# Substitutions in a minibinder against acetoin utilization protein AcuB

Target, AcuB from Bacillota (possibly a single domain): MKVKHIMRSRVIAVKPQEEVSTALKIMNENRINGTPVVDDNNKLLGIVVKADIYRFLIAPGHYESCPVDWVMTKDVVTAHPEEDLITAARRLREKMSLHFLW

Starting minibinder: HLSFSEEDDEQEGQALQLILNIAMLVIAQEEDDADKYDRRAMRLYRALFREAMEEGRRRLAGLVLEDAVDFVREIGNPEAERMLRELLREYRNQ

Modelled complex:
């Protein structure tokens, strides 16, 4: 069985061309504050979080119909296995904690 | 009258879910074999649990174990599920 098949059953993700409104709906339905952004082959392109969406929507000319690509963070560390993932997890946890409290 | 721990707990759970979603995508991109994916995922759960315990974040550590149980149940490993449920029970009794 390919890993791609298993990954589908565990992971919630959005596409970069999907609307910000769709990303918010998916996050609300699944009770999460962020999601990976992936291409059609489930390759990780970035992440999008509710706090960044809300900040994005404050600015003039930014609408819920804008694509996720305009809001997502593309700087995702994937160079090395468990050590890099733990480091990235720590940074994301701190960002989400500070961001959510504000 | 203030409930700071409830907001911290909710935020921790949401942060953990995002971290796990990202990590599982990264592992899936790097591993082409289900056994390798499973082993690397379990090493990640172990590392996250240890880090949470070292930081004194007991609720977060419990959430990591709960998600690990769900993971092994979905991949169909009842031996690992039994072992993790036992560990979770022991953790909650501390």
């Amino acid at each position: 069985m390919k890993v791609k098949h298993i990954m589908r059953s565990r992971v919630i993700a959005v596409k970069p061309q999907e609307e910000v409104s769709t990303a918010l709906k998916i996050m609300n339905e699944n009770r999460i504050n962020g999601t990976p952004v992936v291409d059609d082959n489930n390759k990780l392109l970035g992440i999008v979080v509710k706090a960044d969406i809300y900040r994005f929507l404050i600015a003039p000319g930014h609408y819920e119909s804008c694509p996720v690509d305009w809001v997502m963070t593309k700087d995702v560390v994937t160079a090395h296995p468990e050590e890099d993932l733990i480091t990235a997890a720590r940074r994301l946890r701190e960002k989400m904690s500070l961001h959510f409290l504000w | 009258h203030l409930s700071f721990s409830e907001e911290d707990d909710e935020q921790e759970g949401q942060a953990l879910q995002l971290i796990l979603n990202i990590a599982m995508l990264v592992i899936a991109q790097e591993e082409d074999d289900a056994d390798k994916y499973d082993r690397r995922a379990m090493r990640l759960y172990r590392a996250l649990f240890r880090e949470a315990m070292e930081e004194g974040r007991r609720r977060l550590a419990g959430l990591v174990l709960e998600d690990a149980v769900d993971f092994v149940r979905e991949i169909g490993n009842p031996e690992a599920e039994r072992m993790l449920r036992e560990l979770l029970r022991e953790y909650r009794n501390q």

All structures and outcomes below are computed predictions, not laboratory measurements.

## 1. Q14P + R40K

Binder Q14, in helix 1, hydrogen-bonded to target N33, while R40, in helix 2, formed a salt bridge with target E82. Relative to the starting design, predicted affinity was lowered. No reliable complex emerged. Proline may have distorted the helix as well as removing a hydrogen-bonding side chain, although its effect was not isolated.

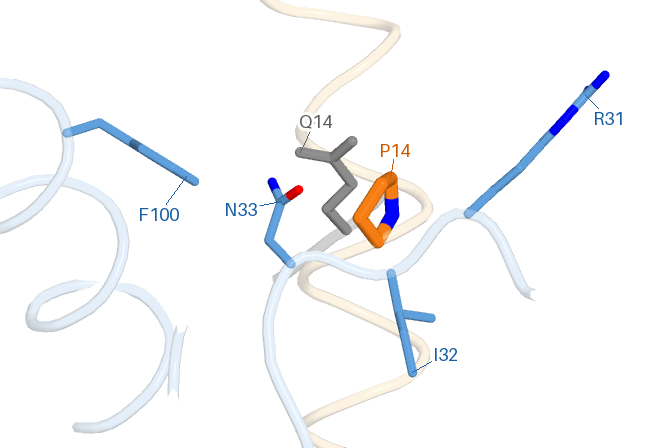
Q14P near target R31, I32, N33 and F100, with the old side chain gray, the new one orange and target residues blue. Here and below, any dashes link polar atoms that lie close in one sampled model; the text follows the consensus of the predictions, so the two can differ.

## 2. L18H + L25F + D33W + E74H

In helix 1, L18 lay against target G34, T35 and M96, and L25 against target M7, V11, P36 and V38. Loop residue D33 grazed target V3, and E74, in helix 3, paired with target R10. The substitutions left a weaker predicted binder that could not be placed with confidence. Polar histidine or bulky phenylalanine may have suited the leucine sites poorly.

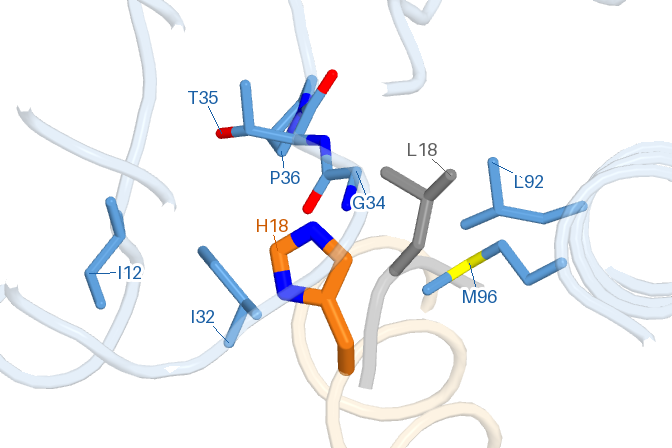
L18H with target G34, T35, P36, M96 and neighbors.

## 3. A34Q + A47Y + R57Q + L60E

Binder A34 lay marginally against target M1 and V3, and A47 rested on target I86. R57 sat near the like-charged target R93, which L60 brushed. The net result was poorer predicted binding, with an uncertain binding mode. Tyrosine may have crowded target I86, but no single cause could be assigned.

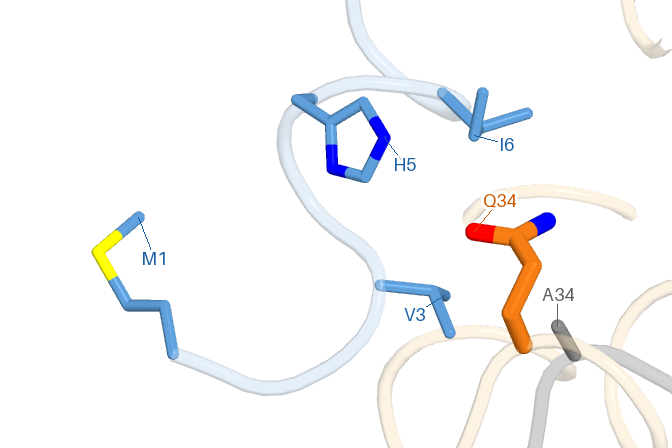
A34Q with target M1, V3, H5 and I6.

## 4. Q29L + E31R + R57L + I75L

Binder Q29, at the end of helix 1, hydrogen-bonded to the target N42 backbone and touched target K43. E31 grazed target V3, R57 neighbored target R93, and I75 had no persistent contact. With these substitutions introduced, binding was predicted to weaken. No dependable arrangement was found, perhaps partly because leucine could not supply the hydrogen bond at position 29.

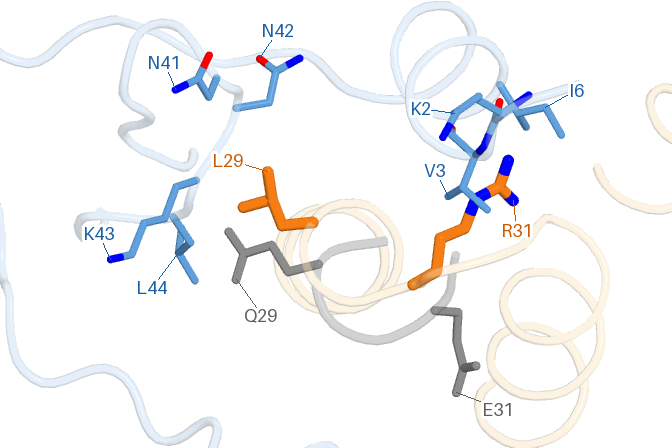
Q29L and E31R, overlaid on the earlier pose, near target V3, N42 and K43.

## 5. Q29N

This mutant shortened the binder amide that reached target N42 and K43. Predicted affinity was raised over the starting design, and Q29N entered the working design. N29 kept the backbone hydrogen bond but no longer touched target K43. The binder shifted: A15 gained target L92 and I19 gained target L85 and A88, while some contacts with target L85, I86 and R90 were lost. The shorter side chain plausibly let helix 1 seat more favorably.

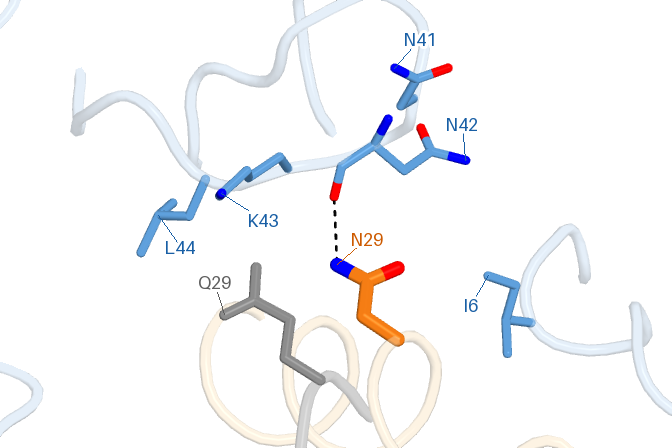
Q29N with target I6, N41, N42, K43 and L44.

## 6. E55Q

In the working design, E55 of helix 2 formed a salt bridge with target R90. The substitution yielded a weaker binder in the prediction, and no well-defined pose. Since glutamine is similar in size but neutral, the negative charge was probably what mattered.

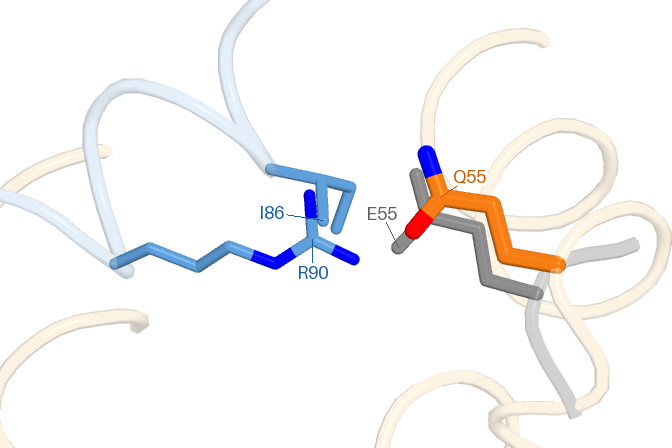
E55Q, overlaid on the earlier pose, with target I86 and R90.

## 7. Q14E

Binder Q14 now hydrogen-bonded to the backbone of target R31 and N33 and lay against target I32 and N33. Overall, predicted binding was poorer. E14 still hydrogen-bonded to target N33, but the backbone bonds disappeared, and a shift in pose undid the A15 and I19 contacts gained with Q29N. Glutamate, unlike glutamine, cannot donate to backbone carbonyls, which likely explained the loss.

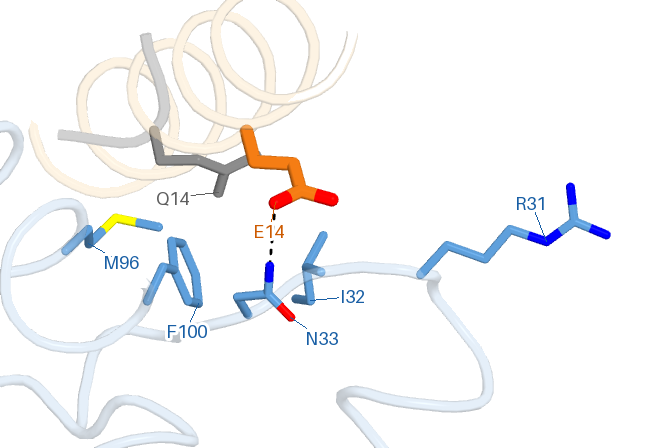
Q14E with target R31, I32, N33, M96 and F100.

## 8. D70P

Binder D70, in helix 3, only skimmed target R10. When proline was introduced, modelled binding stayed about the same, and the working design was retained. P70 was equally peripheral. The pose shifted, with binder R40, A47 and E51 gaining contacts as I19 and L48 lost some, apparently an even trade.

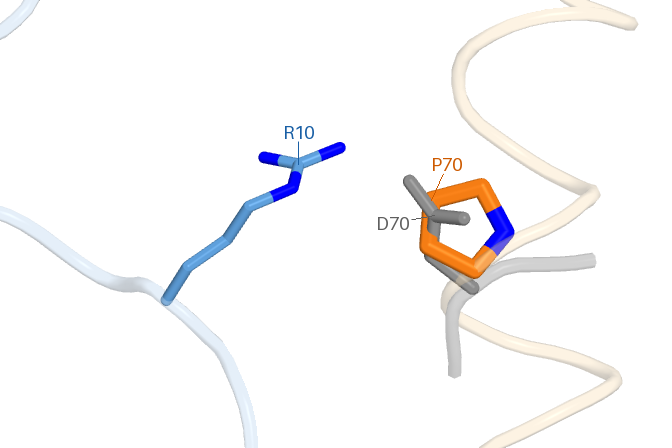
D70P with target R10.

## 9. I19T + N21S

In helix 1, I19 contacted target L85, A88, A89 and L92, while N21 touched target I12 and P36 and hydrogen-bonded to the I12 backbone. Relative to the working design, computed affinity rose, and both substitutions were kept. T19 retained only target A89 and S21 only target P36, while binder Q17 gained target I32. These mostly reduced contacts did not explain the gain, though smaller side chains may have eased crowding.

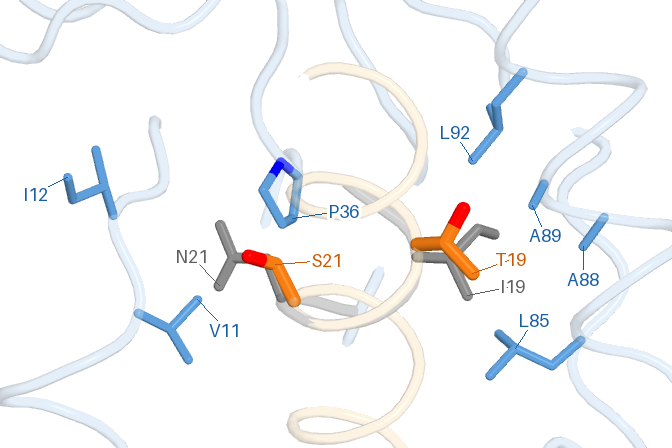
I19T and N21S with target I12, P36, L85, A89, L92 and neighbors.

## 10. T19I + N29Q

This mutant restored the starting residues where T19 touched target A89 and N29 bonded to the target N42 backbone. The reversions left the binder weaker by prediction. Q29 regained target K43, but the pose moved, placing I19 against target R93 and M96 and separating binder L18 from target I47 and L92. The longer side chains may have displaced helix 1, in keeping with the result for Q29N.

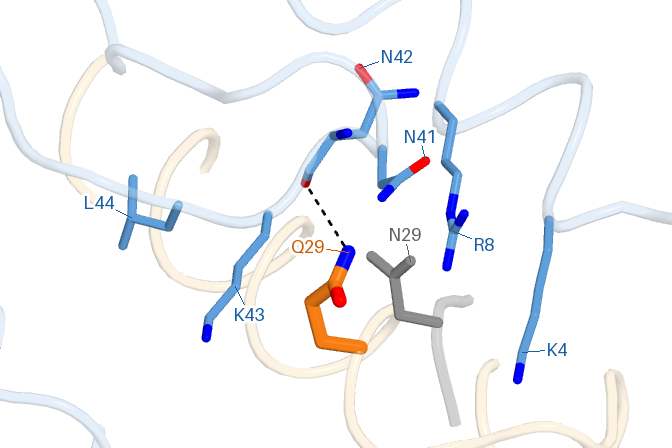
N29Q with target N41, N42, K43, L44 and neighbors.

## 11. L25I + E51D

Binder L25 covered target V11, P36 and V38, and E51, in helix 2, rested against target I86. The net effect was improved predicted binding, and the pair was carried forward. I25 kept the same partners, whereas D51 added salt bridges to target R90 and R93. Target R93 also exchanged binder E12 for E55. Better charge pairing was a plausible cause, although a contribution from isoleucine could not be excluded.

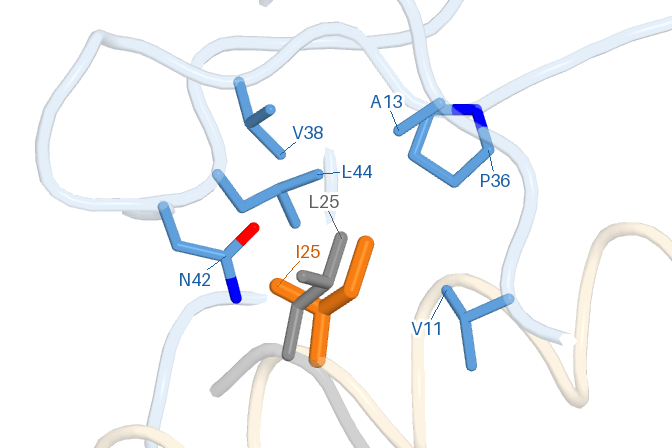
L25I with target V11, P36, V38 and neighbors.

## 12. D33A + L60A

Binder D33 made only glancing contact with target K4, while L60, in helix 3, lay against target R93. With both alanines introduced, binding was expected to weaken sharply. A33 remained marginal and A60 lost its contact. So small an interface change hardly accounted for the drop; the binder's own fold may have suffered.

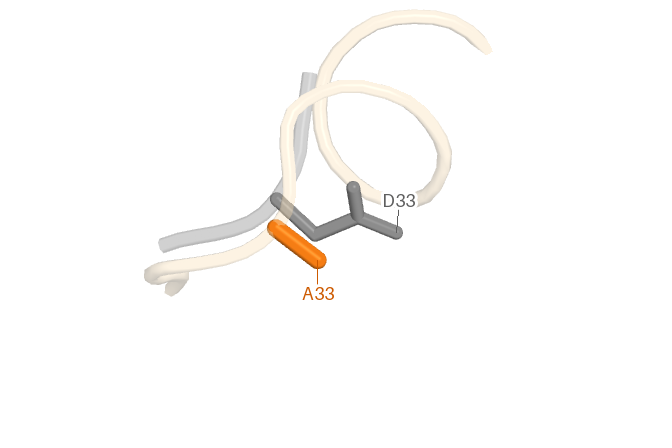
D33A, with no target residue near enough to be drawn.

## 13. I22V + L44Y + F71G + E74G

Binder I22 contacted target I47, and L44 grazed target E82 and L85. In helix 3, F71 lay against target R8 and E74 paired with target R10. Compared with the working design, predicted affinity was lowered. V22 touched target P36 instead of I47, and Y44 settled against target E82 and L85. The glycines gave up nearly all contact, and binder E55 lost target R93. Lost packing and a more flexible helix 3 may both have contributed.

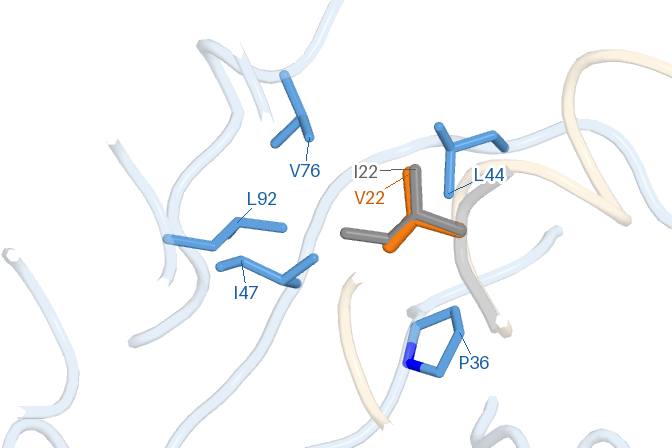
I22V with target P36, L44, I47, V76 and L92.

## 14. Q14L + I27E + N29S + E55I

Binder Q14 bonded to the backbone of target R31 and N33, N29 bonded to that of target N42, and E55 paired with target R90 and R93. I27 had no lasting contact. The substitutions left a much weaker predicted binder with no credible placement. Replacing these polar anchors together probably contributed, as single mutants had shown positions 14 and 55 to be sensitive.

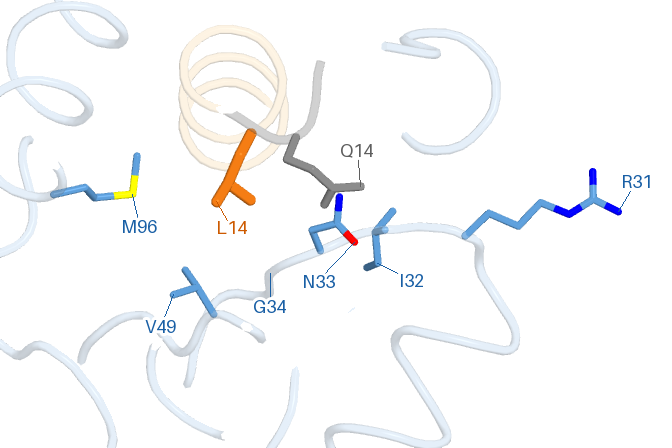
Q14L with target R31, I32, N33, G34 and neighbors.

## 15. A23V + M24K + L44V + I75V

Binder A23 only approached target L85, as M24 did target V11 and L44 did target E82 and L85. I75 made no consistent contact. On balance, predicted binding was greatly improved, and all four substitutions joined the working design. V23 packed against target L85 and A89, V44 against target L85, and K24 against target V11. V75 touched target R8 and formed a backbone hydrogen bond with it.

The pose also shifted, bringing binder Q14 and A15 onto target F100 while L18 lost target G34 and L92. Firmer nonpolar packing around target L85 may have helped, but no substitution was tested alone.

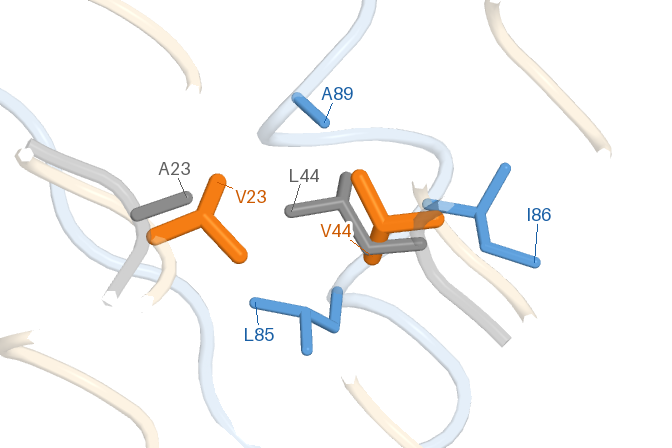
L44V and A23V with target L85, I86 and A89, the old binder overlaid on the new pose.

## 16. K24M + E31L + R43Y + E55V

Binder K24 lay against target V11, E31 sat near the like-charged target E82, R43 brushed target I86, and E55 paired with target R93. Once these were replaced, modelled binding weakened markedly. M24, L31 and Y43 made only faint contacts and V55 no steady one, while helix 1 lost contacts with target S97 and F100. Removal of the acid at position 55 was a likely contributor, consistent with E55Q.

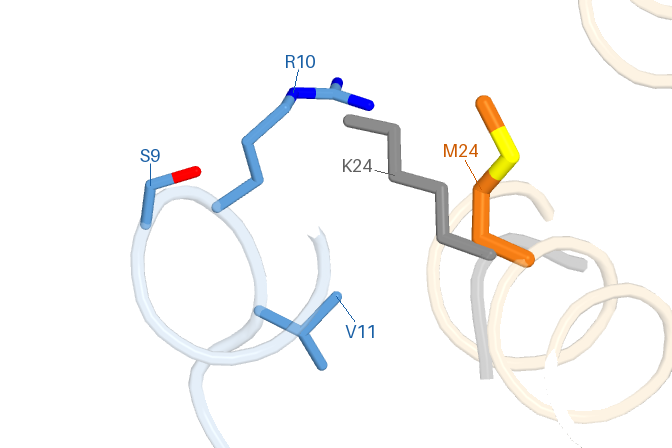
K24M with target S9, R10 and V11.

## Final design and target preferences

Mutant 15 was the best design overall, with a confidently modelled interface and far stronger predicted binding than the start. It carried I19T + N21S + A23V + M24K + L25I + Q29N + L44V + E51D + I75V.

Final sequence: HLSFSEEDDEQEGQALQLTLSIVKIVIANEEDDADKYDRRAMRVYRALFRDAMEEGRRRLAGLVLEDAVDFVREVGNPEAERMLRELLREYRNQ

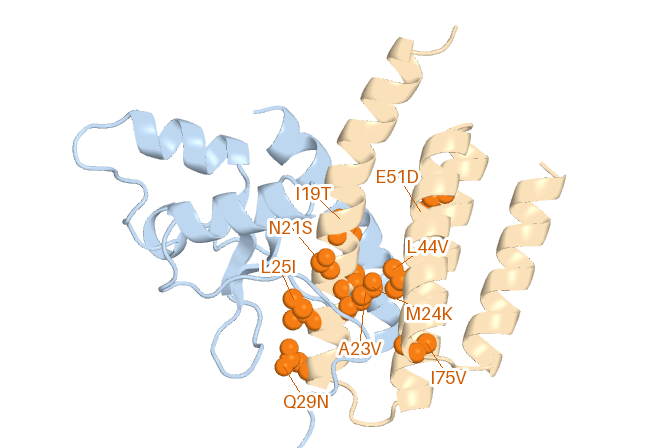
The final complex, with the target pale blue, the binder pale orange and side chains that differ from the start as orange spheres.

The predictions favored a helix presenting aliphatic side chains to the target's hydrophobic surface. Binder L18 and I22 met target I47 and its neighbors, A15 met target M96 and F100, I25 met target V11, P36 and V38, and V23 and V44 met target L85. Compact residues at binder positions 19 and 21, and K24 beside target V11, were favored only as parts of combined mutants.

The clearest evidence concerned polar anchors. The predictions preferred glutamine at binder position 14 for the backbone of target R31 and N33, asparagine at 29 for the backbone of target N42, and glutamate at 55 for the basic patch of target R90 and R93, where binder D51 also paired.

They argued against an acid at binder position 14, lengthening N29 or neutralizing E55. Less certainly, because the substitutions came in groups, they disfavored aromatic residues at binder positions 18, 25 and 47, glycines in helix 3, and trimming D33 and L60 to alanine.